# Substitutions in a minibinder directed at RepB

The target was the bacterial RepB protein.

Target sequence: MTENKNQKGRDWSFILYPESAPKNWREILDETHMRWVESPLHDKDVNPDGEKKKPHWHILLTADGPITYQAVKKIIEPLNAPIPQKVGSARGLVRYFIHMDNPEKYQYSIDEIVGHSGADVGSYFELTATNRLTVMKDMVQYIYDNDVMNYADFLITCIEKSDDWFSVAINNNTLAINKMIDGVWQLKHKDK

Starting binder sequence: MKRITEDEFLDLIDPDGDWTFLSREGNTKRWRYESPDGSIIIYYVTNVDDPDDLEIWLEDANQ

Computed backbone of the complex, before any changes:
């Protein structure tokens, strides 16, 4: 980490432990009137040596404008949290709350993430432009490799594959996907 | 042990590290940080009334 004590940011993370956090910690956070996101209780995590990690929550705290590390330390002091860390990617952090991009770790459910004070949890699971490109490339490769010749059949495949595939298939990509499917059909049905 | 600055501390810690609350005596709180692979152990001592009144101690890697 290359950040220093003078860092500023809108998004901050910290950890709370049931063993040391006050029982009314959610009320304390609500009284800040800041948006915040609560992870599932991480009670199934393991360290690299296989030992269980202590139960904990991950918290994302979001300010309306940049605030300093020192200001955040003061805000979270009543929670008995160790220290805050500036968040580079709020989307990446919220996906980490359930280990979505870490398949080697225990997988928590999206339904257990709670947005507070108007925080929009769903927005963190929408596709980015980069992720959409990767998904689209995989879809095109799938169409070619599996001789996909019908868009309706492909949509059923997308439903079974993932919400990402289905989202890309129906949002602003219908023409490209249909052209690829038509191309595969034409290649496979050329008369000799 | 070596006393380190807060800036050095922020460069060393990992978001996946483990924190253990050790004690509170009056306004003084004591925490232990351990990196995920166990190679970095830091004792973090704070004053609840003054966030700038802190001591940070890095333990040698042979722990």
């Amino acid at each position: 980490m290359t950040e220093n004590k003078n860092q500023k940011g809108r998004d901050w993370s910290f950890i709370l432990y049931p063993e040391s956090a006050p029982k009314n910690w959610r009320e304390i956070l609500d009284e800040t009137h800041m948006r915040w996101v609560e992870s599932p209780l991480h009670d199934k995590d393991v360290n690299p040596d296989g030992e269980k990690k202590k139960p904990h929550w991950h918290i994302l705290l979001t300010a309306d404008g940049p605030i300093t590390y020192q200001a955040v330390k003061k805000i979270i002091e009543p929670l008995n949290a160790p220290i805050p860390q500036k968040v580079g990617s709020a989307r990446g952090l919220v996906r980490y709350f359930i280990h979505m991009d870490n398949p080697e770790k225990y997988q928590y459910s999206i339904d257990e993430i709670v947005g507070h004070s108007g925080a929009d949890v769903g927005s963190y699971f929408e596709l980015t432009a980069t992720n959409r490109l990767t998904v689209m490339k995989d879809m095109v490769q799938y169409i070619y490799d599996n001789d996909v010749m019908n868009y309706a059949d492909f949509l059923i495949t997308c439903i079974e594959k993932s919400d990402d595939w289905f989202s890309v298939a129906i949002n602003n990509n219908t023409l490209a996907i249909n052209k690829m499917i038509d191309g595969v059909w034409q290649l496979k049905h050329k008369d000799k | 042990m070596k006393r380190i600055t807060e800036d050095e501390f922020l460069d060393l810690i990992d978001p996946d590290g483990d924190w253990t609350f050790l004690s509170r005596e009056g306004n003084t709180k004591r925490w232990r940080y351990e990196s995920p692979d166990g190679s970095i152990i830091i004792y973090y001592v704070t004053n609840v009334d003054d966030p700038d009144d802190l001591e940070i101690w890095l333990e040698d890697a042979n722990q």

All structures and binding outcomes were computed, not measured.

## P15I and D18E

In the starting binder, loop residue P15 lay against target Q85, and D18 in the first strand formed a salt bridge with target K53. In predicted binding, P15I with D18E was an improvement, and this variant became the parent, the design on which further substitutions were made.

Binder I15 contacted target H58 and Y96, while E18 lay against target K54 and hydrogen-bonded to its backbone. Either the nonpolar contact with aromatic rings or the longer reach of glutamate could have helped.

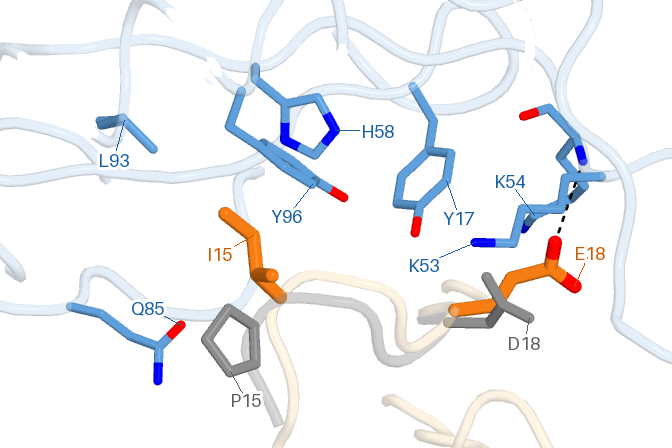
P15I and D18E near target K53, K54, H58 and Y96, with old side chains in gray, new ones in orange and target residues in blue. Each close-up shows one of several predicted models, with close polar atoms joined by dashes; a bond that most other predictions lack is treated as absent in the text.

## D16E

Binder loop residue D16 formed salt bridges with target K53 and K105, a backbone hydrogen bond to K53 and a hydrogen bond to Y96. The D16E variant was predicted to be an equivalent binder and was not kept. E16 lost only the bond to Y96, suggesting that charge mattered more here than side-chain length.

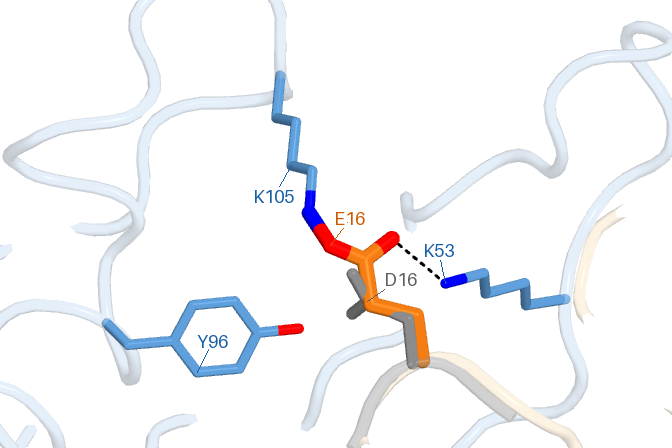
D16E beside target K53, Y96 and K105.

## K29E and Y44I

Binder K29, in the second strand, formed a salt bridge with target E77 and a hydrogen bond to N80. Y44, in the third strand, rested on target I83. K29E with Y44I made the binder far inferior to the parent in predicted binding.

I44 still reached I83, but E29 had no stable partner. Binder E6 also lost its bonds to target Y69 and K73, and E18 its bond to target K54. Repulsion between E29 and E77 was a plausible cause, although the substitutions were not separated.

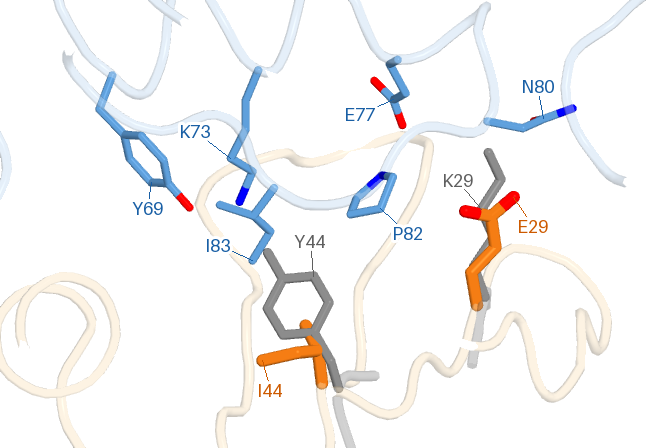
K29E and Y44I near target E77, N80 and I83.

## L10K and K29R

Binder L10, in the first helix, contacted target Y69, while K29 bonded to target E77 and N80. The variant carrying L10K and K29R was predicted to bind worse than the parent.

K10 only grazed target N4 and Y69. R29 kept the salt bridge but lost N80, binder R24 engaged both E77 and N80, and P51 lost its contacts with target K73 and K74. Poorer nonpolar packing or the bulk of arginine may have been responsible.

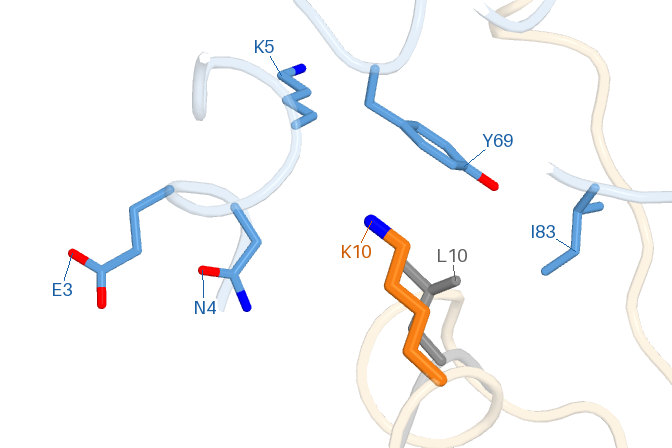
L10K near target N4, K5 and Y69.

## D11E

Binder D11, in the first helix, touched and hydrogen-bonded to target T2. The predicted affinity with D11E roughly equalled that of the parent, which was retained. E11 merely brushed target T2 and N4, so the hydrogen bond probably contributed little.

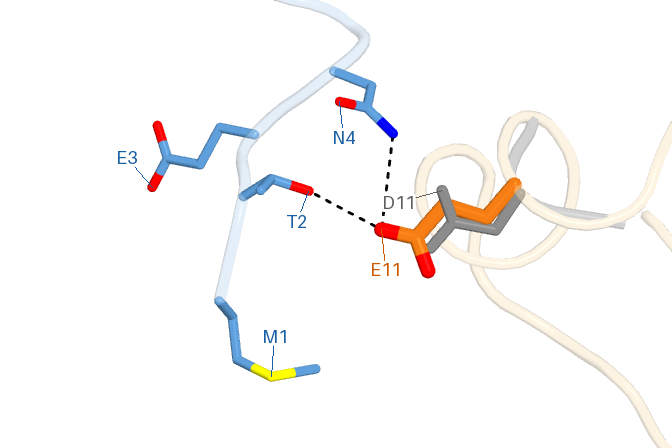
D11E beside target T2, E3 and N4.

## K29S

This substitution changed only the binder lysine that bonded to target E77 and N80. With K29S in place, the binder was predicted to underperform the parent by a wide margin.

S29 made no lasting contact, and new hydrogen bonds from binder D11 and R24 to target N4 and N80, respectively, did not compensate. The site appeared to need a long, positively charged side chain.

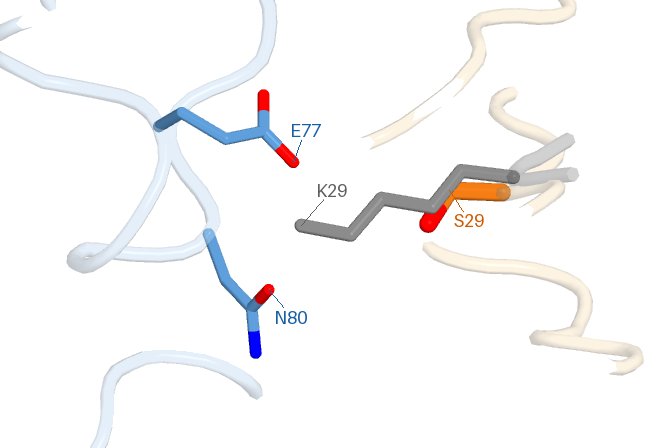
K29S beside target E77 and N80.

## I13V and D52E

In the binder's loops, I13 lay against target Q85 and D52 hydrogen-bonded to target Q70. In modelled binding, I13V with D52E was a step up from the parent, and both substitutions were carried forward.

V13 only skimmed target I83 and Q85, and E52 scarcely reached Q70, while binder D7 gained contact with target N4. These mostly lighter contacts did not explain the gain.

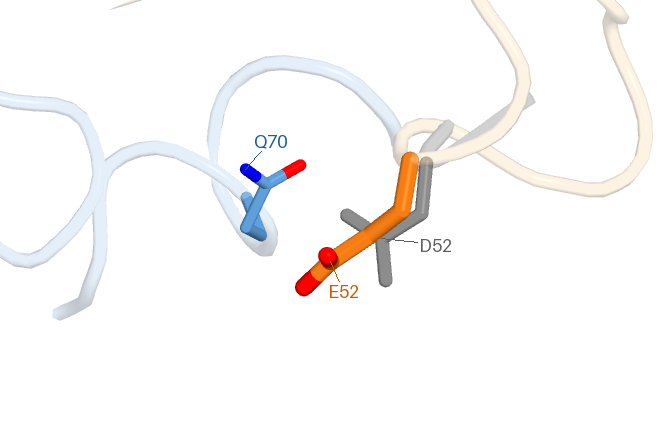
D52E beside target Q70.

## E18W and P51N

Binder E18 touched target K54 and bonded to its backbone. Loop residue P51 rested on K73 and K74 of a target helix, with a backbone hydrogen bond to K73. The prediction for E18W with P51N was a severely impaired binder.

W18 contacted target N47 instead of K54, and binder T20 also lost its hydrogen bond to K54. N51 kept K73 and bonded to the backbone of target Q70, but lost K74. The losses at either site may have outweighed the additions, which included contacts from binder D7 to target E3 and N4.

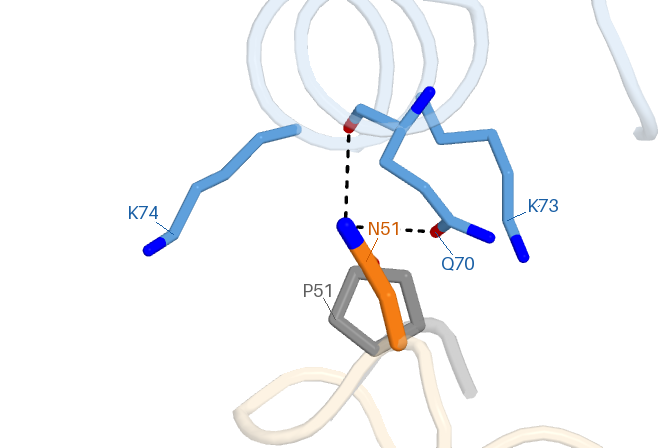
P51N beside target Q70, K73 and K74.

## D11L and E52D

Binder D11 made only marginal contact with target T2 and E3 in this parent, as did E52 with target Q70. D11L with E52D was expected to leave the binder far inferior to the parent.

L11 found no stable partner, and D52 remained at the edge of Q70. Binder E6 lost its hydrogen bond to target Y69, L10 its packing on that ring, and W19 its contact with target I83. New contacts formed with target I15, Q70 and K73, suggesting that the binder had shifted to a less favorable position.

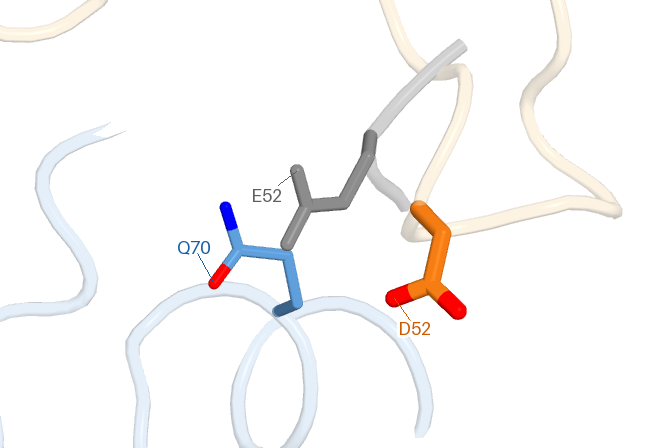
E52D beside target Q70, with the parent superimposed on the variant's pose.

## E18F and P51S

Binder E18 engaged target K54, and P51 sat against target K73 and K74. The variant with E18F and P51S was predicted to bind much worse than the parent.

F18 only grazed target Y17, and the bonds from binder positions 18 and 20 to K54 disappeared. S51 kept K73 and hydrogen-bonded to target Q70, but lost K74. An aromatic ring probably could not replace glutamate's polar interactions, though removing proline may also have contributed.

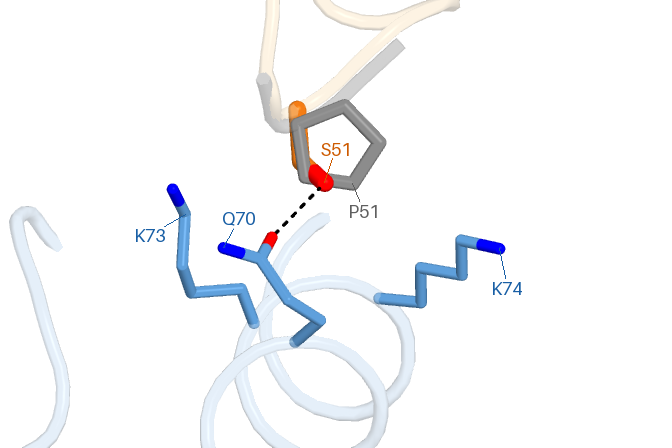
P51S near target Q70, K73 and K74.

## I15L and E18L

Binder I15 rested on target Y96, and E18 bonded to the backbone of target K54. The computed affinity with I15L and E18L trailed that of the parent.

L15 contacted target H58 and Y96, and L18 contacted target Y17 and K54. The hydrogen bonds from binder positions 18 and 20 to K54 were again absent, and nonpolar contact apparently did not make up for them.

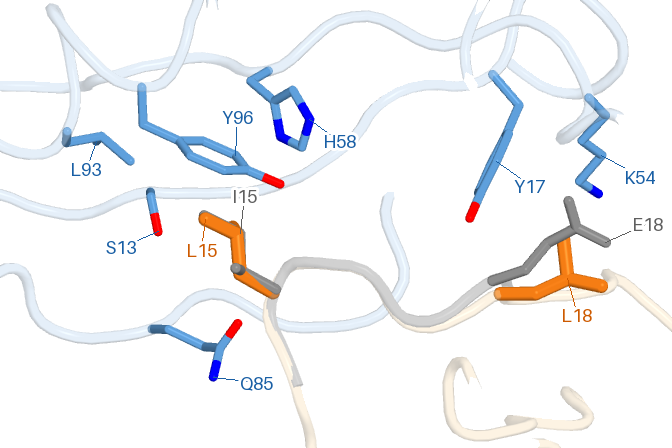
I15L and E18L near target Y17, K54, H58 and Y96.

## L10W and L54R

Binder L10 lay against target N4 and Y69, while L54 in the fourth strand lightly touched target K73. With L10W and L54R in place, the binder underperformed the parent in predicted binding.

W10 contacted target I83 and Q85 instead, and R54 only brushed target Y69 and Q70. Binder E6 lost its interactions with Y69 and K73. Either larger side chain could have displaced the binder's first helix from this patch.

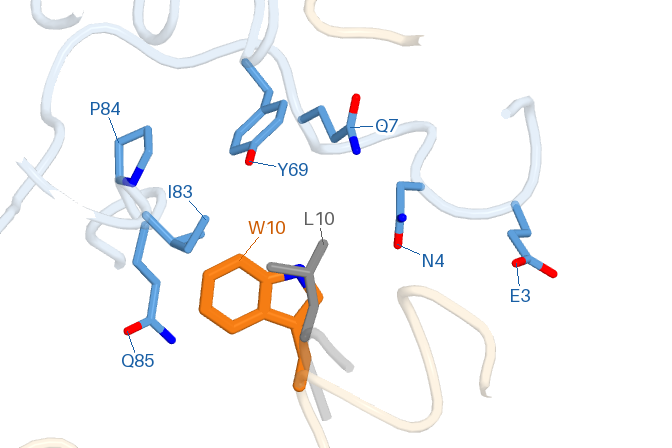
L10W among target N4, Y69, I83 and Q85.

## E52D

Binder E52, which scarcely reached target Q70, was returned to aspartate. In predicted binding, E52D was neither a gain nor a loss, and the parent kept E52.

D52 hydrogen-bonded to Q70, while binder L10 and V13 gained contact with target K5 and I83, respectively. Because either acid served, the earlier gain probably owed more to I13V, and the large loss with D11L and E52D more to D11L.

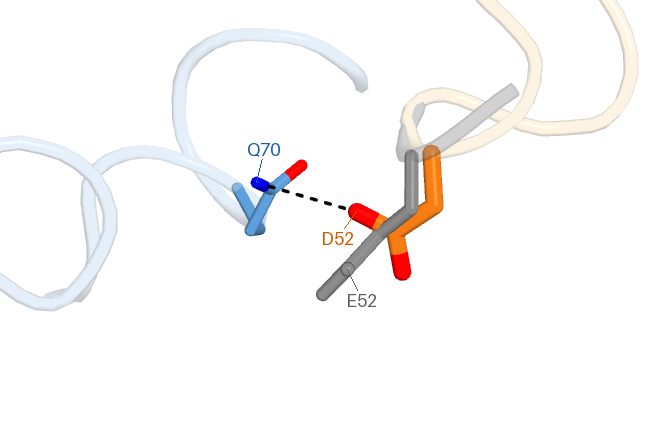
E52D beside target Q70.

## I15V

Binder I15, which lay against target Y96, was shortened by one carbon. The I15V variant was predicted to be an impaired binder. V15 lost Y96 and only skimmed the target's I15 and Q85, so valine was probably too short to reach the aromatic patch.

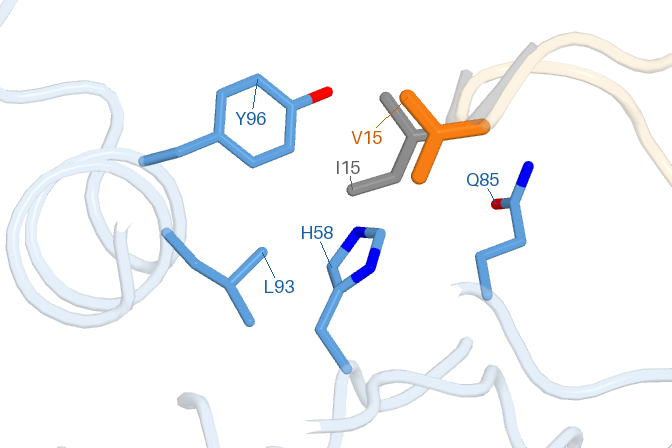
I15V near target H58, Q85, L93 and Y96.

## G17N and P51S

Binder loop residue G17 lightly touched target I15 and Y17, and P51 rested on target K73 and K74. G17N with P51S made the binder inferior to the parent in modelled binding.

N17 added only a glancing contact with target Q85, while S51 again gained a bond to target Q70 and lost K74. Proline's packing or rigidity may have mattered, but so may the backbone freedom of glycine.

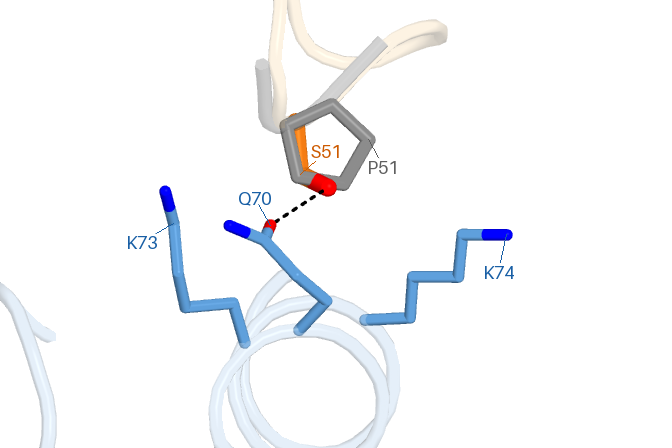
P51S beside target Q70, K73 and K74.

## W19Y

Binder W19, in the first strand, contacted target Y17, P82 and I83 and made backbone hydrogen bonds to Y17 and K54. The W19Y variant was predicted to bind better and became the parent.

Y19 preserved these interactions and added contact with target I15. The smaller ring may have fitted this largely nonpolar surface more closely.

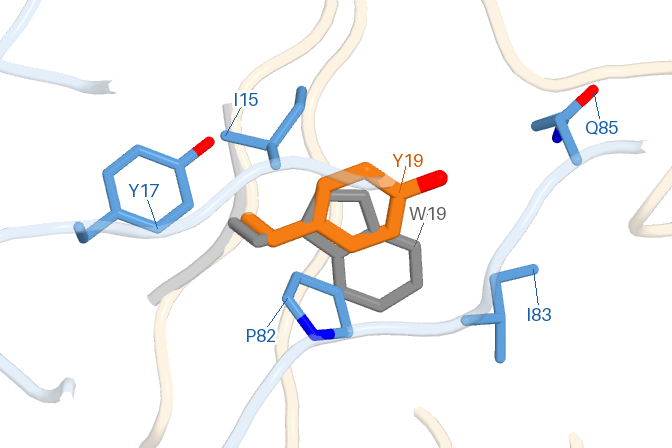
W19Y among target I15, Y17, P82 and I83.

## V13K

Binder loop residue V13 made only slight contact with target Q85. The predicted affinity with V13K was about equal to that of the parent, and valine was retained.

K13 lay along Q85 and hydrogen-bonded to it and to the backbone of target I83 and P84, but binder Y19 lost contact with I83. That loss, or the cost of immobilizing and desolvating lysine, may have offset the new bonds.

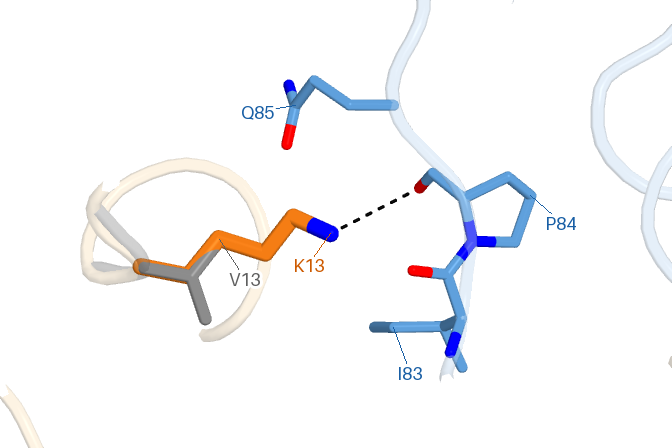
V13K beside target I83, P84 and Q85.

## Y19F and Y44D

Binder Y19 lay against target I15, Y17, P82 and I83, and Y44 also touched I83. With Y19F and Y44D in place, the binder was predicted to fall far short of the parent.

F19 kept its backbone bonds but lost target I15 and I83, and D44 had no stable partner. In the binder's first helix, L10 moved to I83, and contacts with target K5 and Y69 were lost. A charge beside nonpolar I83 was a likely cause, although removal of the Y19 hydroxyl was not tested alone.

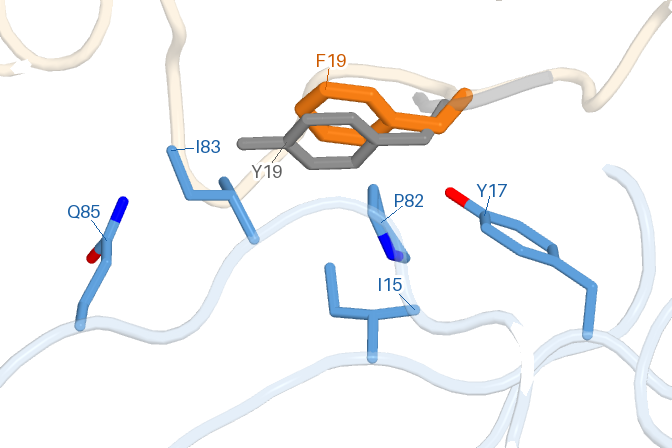
Y19F among target I15, Y17, P82 and I83.

## I13V, P15I, D18E, W19Y and D52E combined

The best design carried these five substitutions and was predicted to bind far better than the starting binder, with a confidently modelled interface.

Final binder sequence: MKRITEDEFLDLVDIDGEYTFLSREGNTKRWRYESPDGSIIIYYVTNVDDPEDLEIWLEDANQ

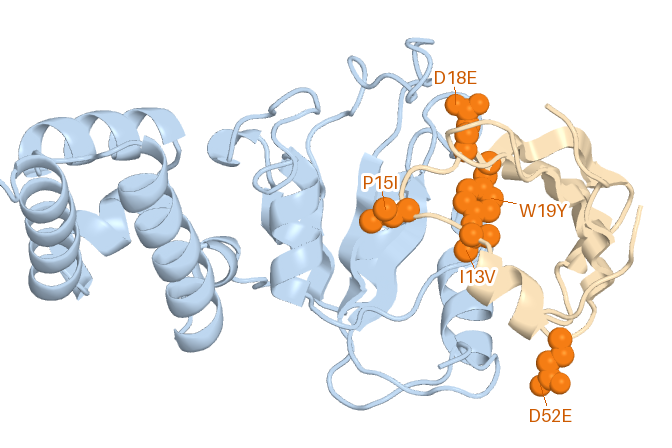
The final complex, with the target in pale blue, the binder in pale orange and side chains that differ from the start as orange spheres.

The predictions favored a binder that covered target I15, Y17, P82 and I83 with aromatic side chains. Tyrosine was preferred to tryptophan at binder position 19, with F9, W31 and Y44 touching the same patch. At binder position 15, they favored a nonpolar side chain long enough to reach target Y96, as isoleucine was.

Among polar contacts, the clearest preference was for lysine at binder position 29, facing target E77 and N80. The predictions also favored glutamate at position 18 against target K54, and accepted either acid at position 16, facing target K53 and K105, and at positions 11 and 52. Binder E6, L10 and P51 held the target helix around Y69 and K73. Valine sufficed at binder position 13, where extra hydrogen bonds brought no predicted gain.

The predictions argued against shortening binder K29 or I15 and, less directly, against leucine at position 11. On the weaker evidence of paired substitutions, they also disfavored acids at positions 29 and 44, hydrophobic residues at position 18, and replacement of L10 or P51.